# Shaping an antibody Fv against formate dehydrogenase

The target is formate dehydrogenase from unclassified Porticoccaceae.

Target sequence: MSESKLQRLVDMINQIALNMSANGGEQMVADQVAQHLEKFWAPPMKALITQQPLGVDIGLTPIAQIAVQSLLKIQQAKLD

Starting Fv, numbered sequentially along each chain: VH: QVQLQESGPGLVAPSQSLSITCTVSGFSLTSYAVNWVRQPPGKGLEWLGMITWDGNTKYNSALKSRLSISKDNSKSQVFLKMNSLHTDDTARYYCARQPIHEFDYWGQGTTLTVSS VL: DIVLTQSPASLSASVGETVTITCRASGNLINIIAWYQQKQGKSPQLLVYYADELADGVPSRFSGSGSGTQYSLKINSLQPDDFGSYYCQHHFLGLTTFGGGTKLEIK

This is the structural model for those sequences.
């Protein structure tokens, strides 16, 4: 998968988080974003975001970063 | 090679029910959502509903009371059911794959005619 | 619910011309918009997604642009094979809406 596709996915997540930011506090918005990604994005697309190496900054905003961490926890729970 | 193919009854009388099957290949229904879209003759595209990779459904609010979408992952089939048919339901019915927000592969469609 | 309004509803153009089709939305799409081409008697095919990303195999003479509530599909150097209808589409929270379509006729 090309780096440009990853950056488009990152931009999408950041924009979704921004669009939802009026819904509540940072954690609530992040959880809503995570639920959207989990429910409507195909697993291979979500994997591009969640399987990035540790410590690599891919350009997620703070709220989007929390959302991706929540998504990762949801995915790990399904594997367990 | 990703493929979707719709099959249905062709001709149905008013007030009866429709059942259309979308058979997919080249991908797993556990990995992608599938959407149903229809197009009346000479008119535009109308979204009907979707089923996610894990089985959740969403429907066009104007049609929700008459629609049901289900799937059988092991048979690679998605089903569209519509009750209380009217002549306005005459259309070509498509299924399409959804990886993110867009529909990247479409079936060739199947025509439903609702006529006395 | 988001409403998508396409314009023009139809247009005619000559081979080699450049045409632009617009999609206006009732709310911010946050670039979550796709464009489809439907040739006469065929299924729709994805041209553009996420406002400006070309789908695989789509010629570079197609381009998407826009932001917020207004988006466009541009076709440079119009070819005879471009005849057909074009639709914009938005998806959010599981709900999908299509524009009313634009019929492109080649002179």
């Amino acid at each position: 998968m090309s780096e440009s596709k990853l950056q488009r996915l990152v931009d999408m997540i950041n924009q979704i988080a921004l669009n939802m930011s009026a819904n509540g506090g940072e954690q609530m918005v992040a959880d809503q974003v995570a639920q959207h990604l989990e429910k409507f994005w195909a697993p291979p697309m979500k994997a591009l975001i969640t399987q990035q190496p540790l410590g690599v900054d891919i350009g997620l905003t703070p709220i989007a970063q929390i959302a991706v961490q929540s998504l990762l926890k949801i995915q790990q729970a399904k594997l367990d | 090679q990703v493929q979707l193919q719709e099959s249905g009854p062709g001709l149905v009388a008013p007030s009866q029910s429709l059942s259309i099957t979308c058979t997919v290949s080249g991908f797993s229904l556990t990995s992608y959502a599938v959407n149903w879209v229809r197009q009346p003759p000479g008119k535009g595209l109308e979204w009907l509903g979707m089923i996610t990779w894990d089985g959740n459904t969403k429907y066009n609010s104007a049609l929700k009371s008459r629609l049901s979408i289900s799937k059988d992952n092991s048979k690679s089939q998605v089903f569209l059911k519509m009750n209380s048919l009217h002549t306005d339901d005459t259309a070509r019915y498509y299924c399409a794959r959804q990886p993110i927000h867009e529909f990247d592969y479409w079936g060739q469609g199947t025509t439903l005619t609702v006529s006395s | 619910d988001i409403v998508l309004t396409q314009s023009p509803a139809s247009l005619s153009a000559s081979v080699g011309e450049t045409v632009t089709i617009t999609c206006r939305a009732s709310g911010n799409l946050i670039n979550i918009i796709a464009w489809y081409q439907q040739k006469q008697g065929k299924s729709p095919q994805l041209l553009v997604y996420y406002a400006d990303e070309l789908a695989d195999g789509v010629p570079s003479r197609f381009s998407g642009s826009g932001s917020g509530t207004q988006y466009s599909l541009k076709i440079n150097s119009l070819q005879p094979d471009d005849f057909g209808s074009y639709y914009c589409q938005h998806h959010f929270l599981g709900l999908t809406t299509f524009g009313g379509g634009t019929k492109l006729e080649i002179k």

All structures and outcomes here come from comparing computer predictions of the interface, and none is measured.

## Around target Lys39 and the neighbouring surface

Trial 1: what happens with heavy Asn56→Ser?

Prediction: the modelled interaction is essentially unchanged. Asparagine only grazes target Lys39, and serine does the same, so one neutral polar group seems to serve as well as another. The starting design remains the current lead.

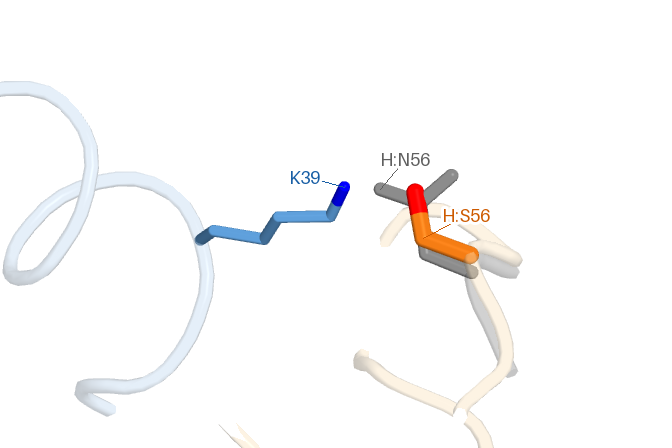
Heavy Asn56→Ser beside target Lys39, with the old side chain gray, the new one orange and target residues blue. Here and below, any dashes link polar atoms that lie close in one sampled model; the text goes by what most predictions agree on, which may be fewer bonds.

Trial 2: how does the complex respond to light Leu93→Phe?

Prediction: there is no clear gain or loss. Leucine rests against target His36. Phenylalanine keeps that contact, reaches target Met20 and adds a hydrogen bond from its backbone to the histidine. Extra contacts do not automatically make a better design, and the substitution is set aside.

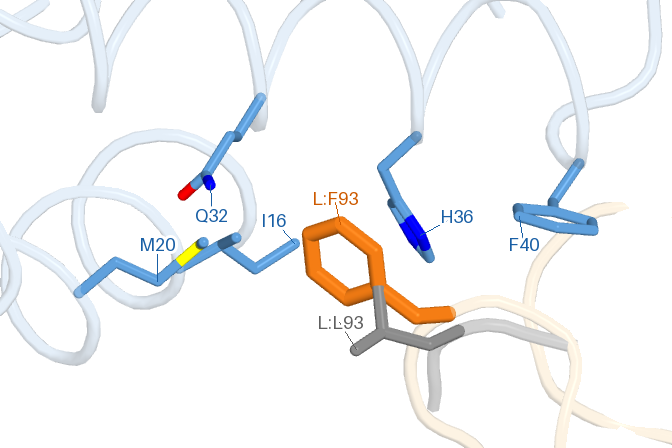
Light Leu93→Phe among target Ile16, Met20, Gln32, His36 and Phe40.

Trial 3: what does heavy Asn56→Asp do?

Prediction: it is expected to stabilize the complex greatly. Where asparagine brushed target Lys39, aspartate settles against it and forms a salt bridge. Heavy Thr52 also reaches that lysine, and heavy Gln98 gains a hydrogen bond to the backbone of target Phe40. Aspartate is about the size of asparagine, and neutral serine made no difference, so the negative charge is the likely cause. This design becomes the current lead.

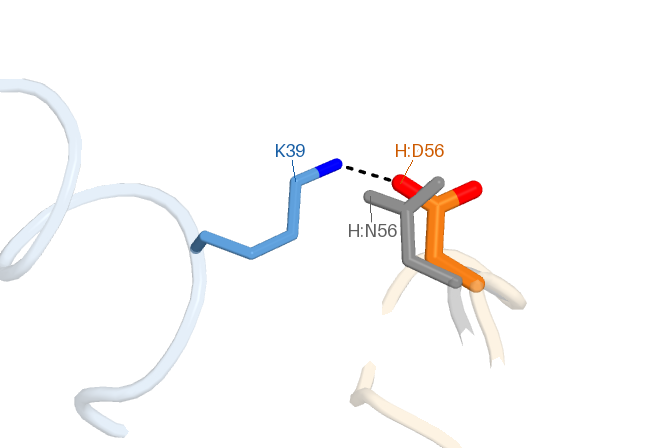
Heavy Asn56→Asp beside target Lys39.

Trial 4: what follows from pairing heavy Ser31→Pro with light Gly94→Ser?

Prediction: the modelled interaction gets much weaker. Beforehand, heavy Ser31 lies against target Pro44 and light Gly94 skims target Phe40. Afterwards the Fv cannot be placed reliably, so contacts cannot explain the result. Adding proline and removing glycine both restrict a backbone, and either might distort its loop. Neither is kept.

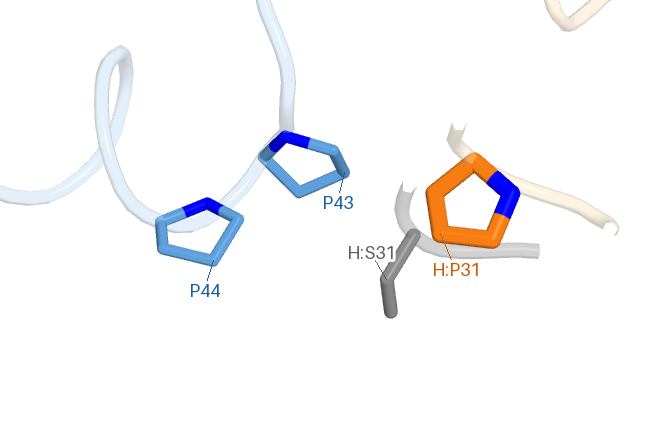
Heavy Ser31→Pro near target Pro43 and Pro44.

Trial 5: what is the effect of heavy Trp53→Val?

Prediction: it is expected to hurt. Tryptophan touches target Pro43 and hydrogen-bonds to the backbone of target Glu38, whereas valine hardly reaches target Glu38 and Lys39. Heavy Asp56, Lys58 and Gln98 also lose contacts with target Lys39 or Phe40. With these particular neighbours, the large ring may help seat the loop. The current lead stands.

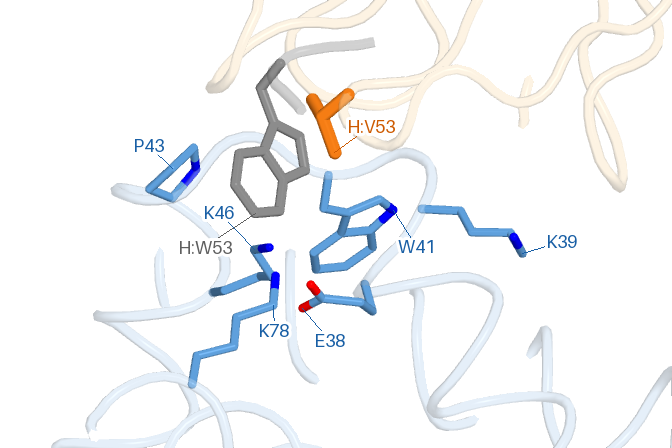
Heavy Trp53→Val with target Glu38, Lys39, Trp41 and Pro43.

Trial 6: how does heavy Asp56→Phe fare?

Prediction: it brings a large predicted loss. The ring lies against target Lys39 and Phe40, but the salt bridge disappears. Heavy Met50 and Thr52 also lose touch with target Phe40, and the threonine with target Lys39. Nonpolar bulk appears to be a poor replacement for charge pairing here, so aspartate stays.

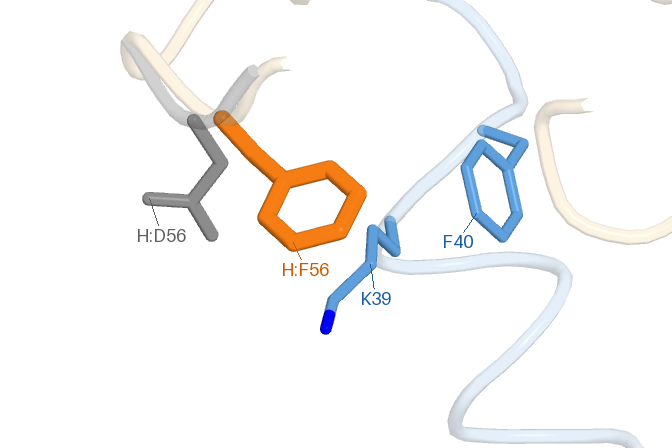
Heavy Asp56→Phe beside target Lys39 and Phe40.

## The light chain's loops and framework

Trial 7: what comes of light Asn28→Ile together with light Tyr50→Leu?

Prediction: the pair is expected to destabilize the complex severely. In the current lead, light Asn28 makes only glancing contact with target Asn19. Light Tyr50 leans on target Asp11 and Met12 and hydrogen-bonds to the aspartate's side chain and backbone. Leucine has no hydroxyl for such bonds, which may matter, but the variant yields no trustworthy arrangement to inspect and neither substitution is isolated. Both are dropped.

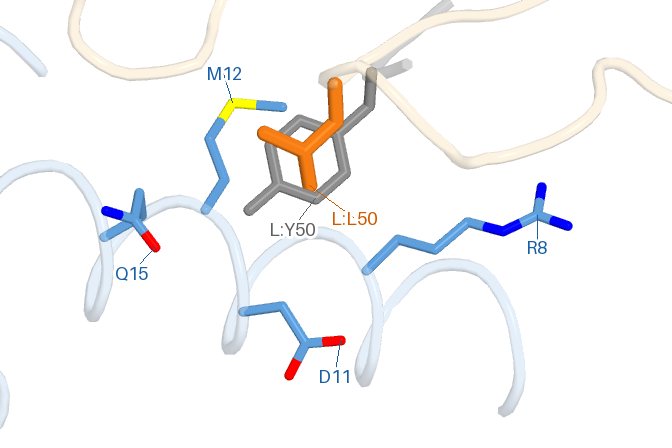
Light Tyr50→Leu among target Arg8, Asp11, Met12 and Gln15.

Trial 8: what about light Tyr49→Ile with light Tyr50→Met?

Prediction: computed binding is far weaker. Light position 49, in the framework, has no lasting target contact with either side chain. Light Met50 still meets target Met12 but loses tyrosine's bonds to target Asp11. Across the interface, heavy Thr52 and Trp53 lose contacts while heavy Tyr32 reaches target Pro44. The missing hydrogen bonds, altered framework support or both could be responsible, and the pair is discarded.

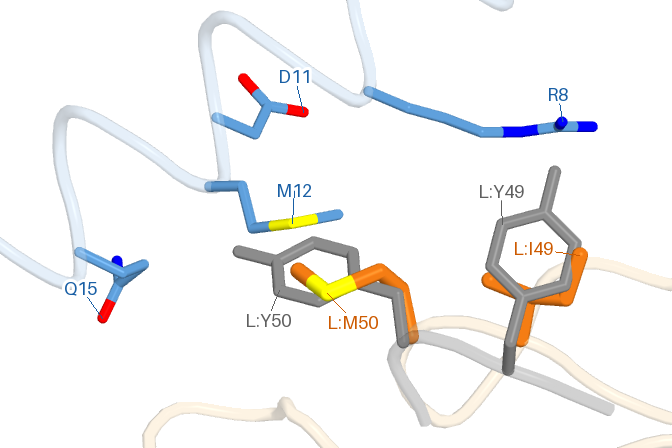
Light Tyr49→Ile and Tyr50→Met with target Arg8, Asp11, Met12 and Gln15.

Trial 9: where does light Leu93→Asp take the design?

Prediction: the modelled interaction gets weaker. Aspartate trades leucine's packing against target His36 for a hydrogen bond and touches target Phe40, while heavy Gln98 loses its bond to that phenylalanine's backbone. Stripping water from a charge in these largely nonpolar surroundings probably costs more than the new bond repays. Leucine stays.

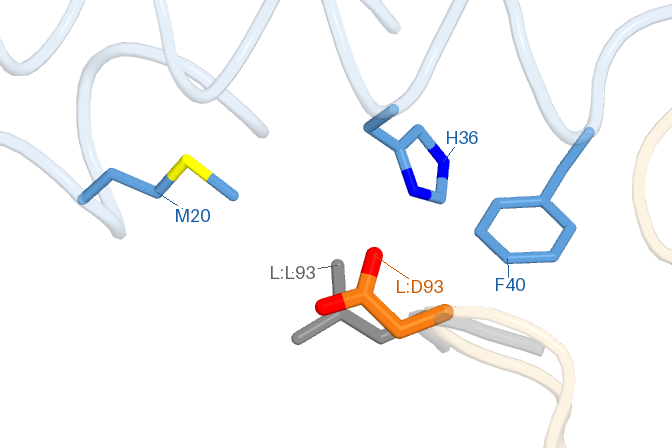
Light Leu93→Asp near target Met20, His36 and Phe40.

Trial 10: what results from light Asn28→Ala plus light Tyr49→Arg?

Prediction: this is expected to hurt a great deal. Alanine gives up a faint contact with target Asn19, and arginine, like the tyrosine before it, has no persistent target partner. Nearby, light Asp52 gains a salt bridge with target Arg8, but light Tyr50 loses a hydrogen bond to target Asp11, light Ile32 leaves target Ile16, and heavy Gln98 loses its bond to target Phe40. The damage looks indirect and cannot be assigned to either substitution. The current lead is unchanged.

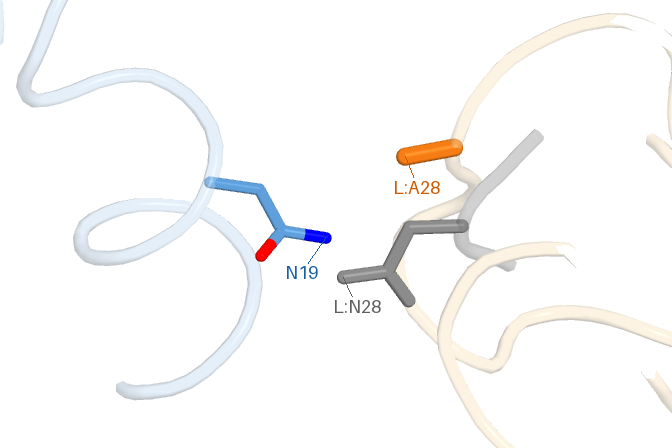
Light Asn28→Ala beside target Asn19.

## The CDR3 loops and their neighbours

Trial 11: what do heavy Pro99→Tyr and light Leu93→Phe do together?

Prediction: computed binding is stronger. Heavy Tyr99 preserves proline's backbone hydrogen bond with target Ala42 and adds packing against target Ala42 and Met45. Light Phe93 extends leucine's contact with target His36 to target Ile16, Met20 and Gln32. Several other heavy chain contacts rearrange. Covering more nonpolar surface plausibly helps, and the neutral result of trial 2 hints that tyrosine matters more. Both substitutions enter the current lead.

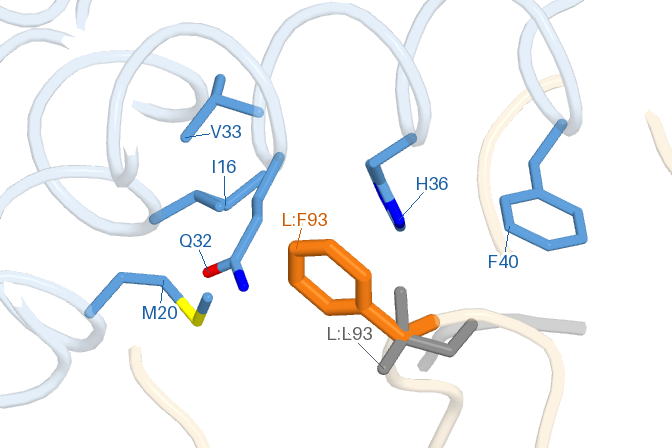
Light Leu93→Phe among target Ile16, Met20, Gln32, Val33 and His36.

Trial 12: how does heavy Met50→Val combine with heavy Trp53→Val?

Prediction: the pair is expected to stabilize the complex. Heavy Val50 keeps methionine's contact with target Phe40. Heavy Val53 still touches target Lys39 but gives up tryptophan's contacts with target Glu38 and Lys78. Elsewhere, heavy Gln98 now meets target Phe40, light Phe92 meets target Asn19, and light Phe93 meets target Val33.

Smaller side chains may let the Fv settle differently. Yet heavy Trp53→Val alone was a predicted loss in trial 5, so either its effect depends on its surroundings or heavy Val50 outweighs it. Both are carried forward.

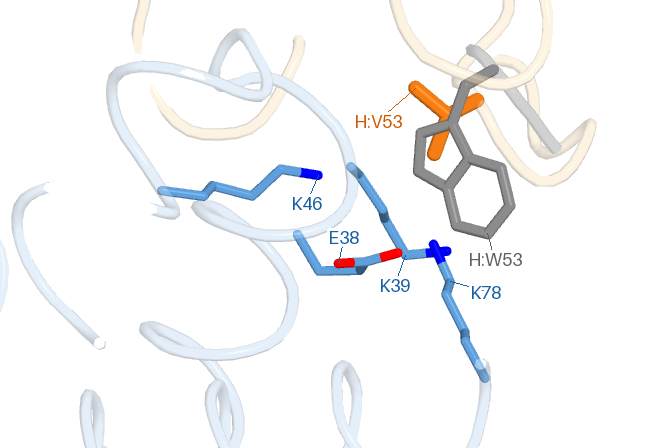
Heavy Trp53→Val with target Glu38, Lys39, Lys46 and Lys78.

Trial 13: what happens on reversing an earlier substitution with light Phe93→Leu?

Prediction: modelled binding stays about level. Leucine holds on to target Met20 and His36 but no longer reaches target Ile16, Gln32 or Val33, and light Phe92 loses target Met20. The ring's wider reach seems dispensable, which again points to heavy Tyr99 in trial 11. The current lead keeps phenylalanine.

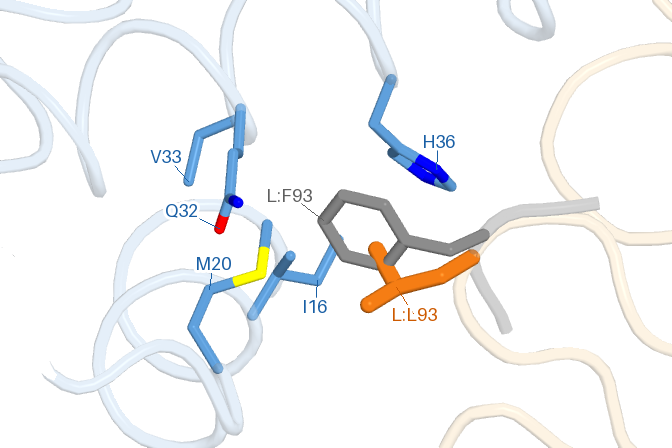
Light Phe93→Leu among target Ile16, Met20, Gln32, Val33 and His36.

Trial 14: what is the outcome of heavy Tyr99→Asp with light His91→Ser?

Prediction: the result is a predicted loss. Heavy Asp99 retains the backbone bond with target Ala42 but lacks the ring's packing against target Ala42 and Met45. Light Ser91 falls short of target Phe40, which histidine touched. Heavy His101 also exchanges its hydrogen bond to target His36 for simple contact and stops packing against target Trp41. Losing either ring could be to blame, and neither substitution is adopted.

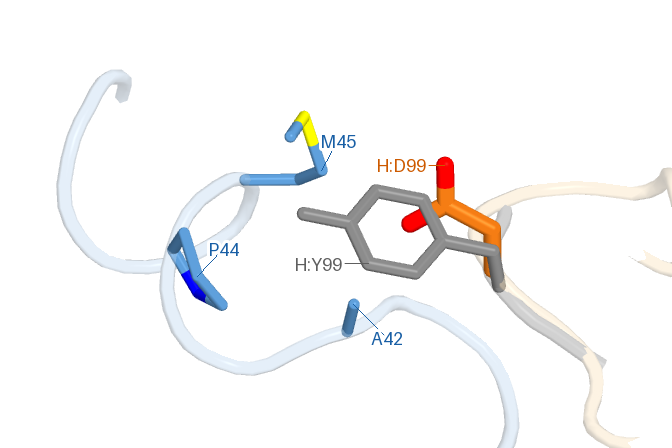
Heavy Tyr99→Asp near target Ala42, Pro44 and Met45.

Trial 15: how do light Ile32→Phe and light Phe92→Leu play out?

Prediction: the modelled interaction hardly changes. Light Phe32 adds target Met12 to isoleucine's contact with target Ile16. Light Phe92 lay against target Ile16, Asn19 and Met20, whereas leucine only brushes target Ile16, Asn19 and His36. Bulk added at one position may offset bulk removed at the other. The current lead is retained.

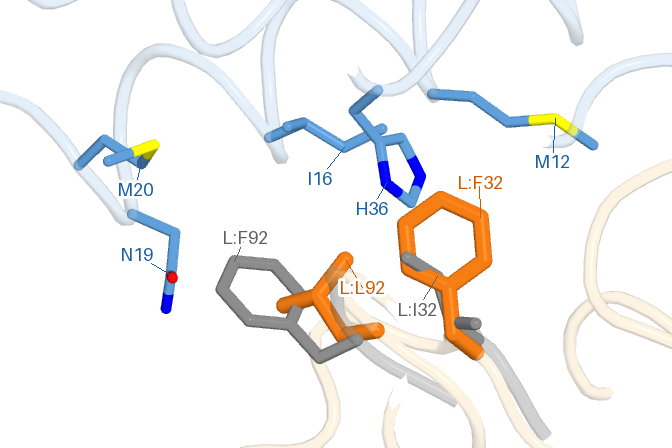
Light Ile32→Phe and Phe92→Leu with target Met12, Ile16, Asn19, Met20 and His36.

## The whole interface

The best design comes from trial 12, with predicted binding far stronger than at the start. It carries heavy Met50→Val, Trp53→Val, Asn56→Asp and Pro99→Tyr, plus light Leu93→Phe.

Final sequence: VH: QVQLQESGPGLVAPSQSLSITCTVSGFSLTSYAVNWVRQPPGKGLEWLGVITVDGDTKYNSALKSRLSISKDNSKSQVFLKMNSLHTDDTARYYCARQYIHEFDYWGQGTTLTVSS VL: DIVLTQSPASLSASVGETVTITCRASGNLINIIAWYQQKQGKSPQLLVYYADELADGVPSRFSGSGSGTQYSLKINSLQPDDFGSYYCQHHFFGLTTFGGGTKLEIK

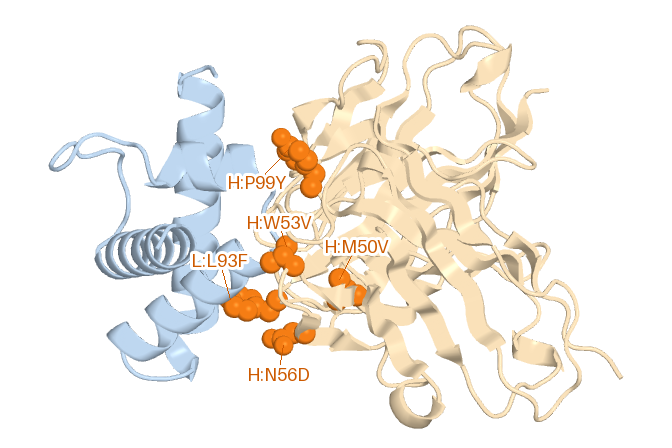
The final complex, with the target pale blue, the Fv pale orange and side chains that differ from the start as orange spheres.

What does this target want from a binder? The predictions most clearly favor a negative charge at heavy position 56, facing target Lys39, which heavy Asp54 also pairs with in the final model. They appear to favor an aromatic ring at heavy position 99, covering target Ala42 and Met45 while the backbone hydrogen bond persists. Light position 93 suits a nonpolar side chain, with leucine and phenylalanine about equal. Valines at heavy positions 50 and 53 are supported only as a pair.

Around these, heavy Ile100 and His101 meet target Trp41, light His91 meets target Phe40, light Tyr50 meets target Met12, and light Asp52 and Glu53 pair with target Arg8, though no trial isolates their contributions.

The predictions argue against phenylalanine at heavy position 56, aspartate at light position 93, and shrinking heavy Trp53 on its own. On the less direct evidence of paired substitutions, they also discourage replacing light Tyr49, Tyr50 or His91, and restricting the backbone at heavy Ser31 and light Gly94.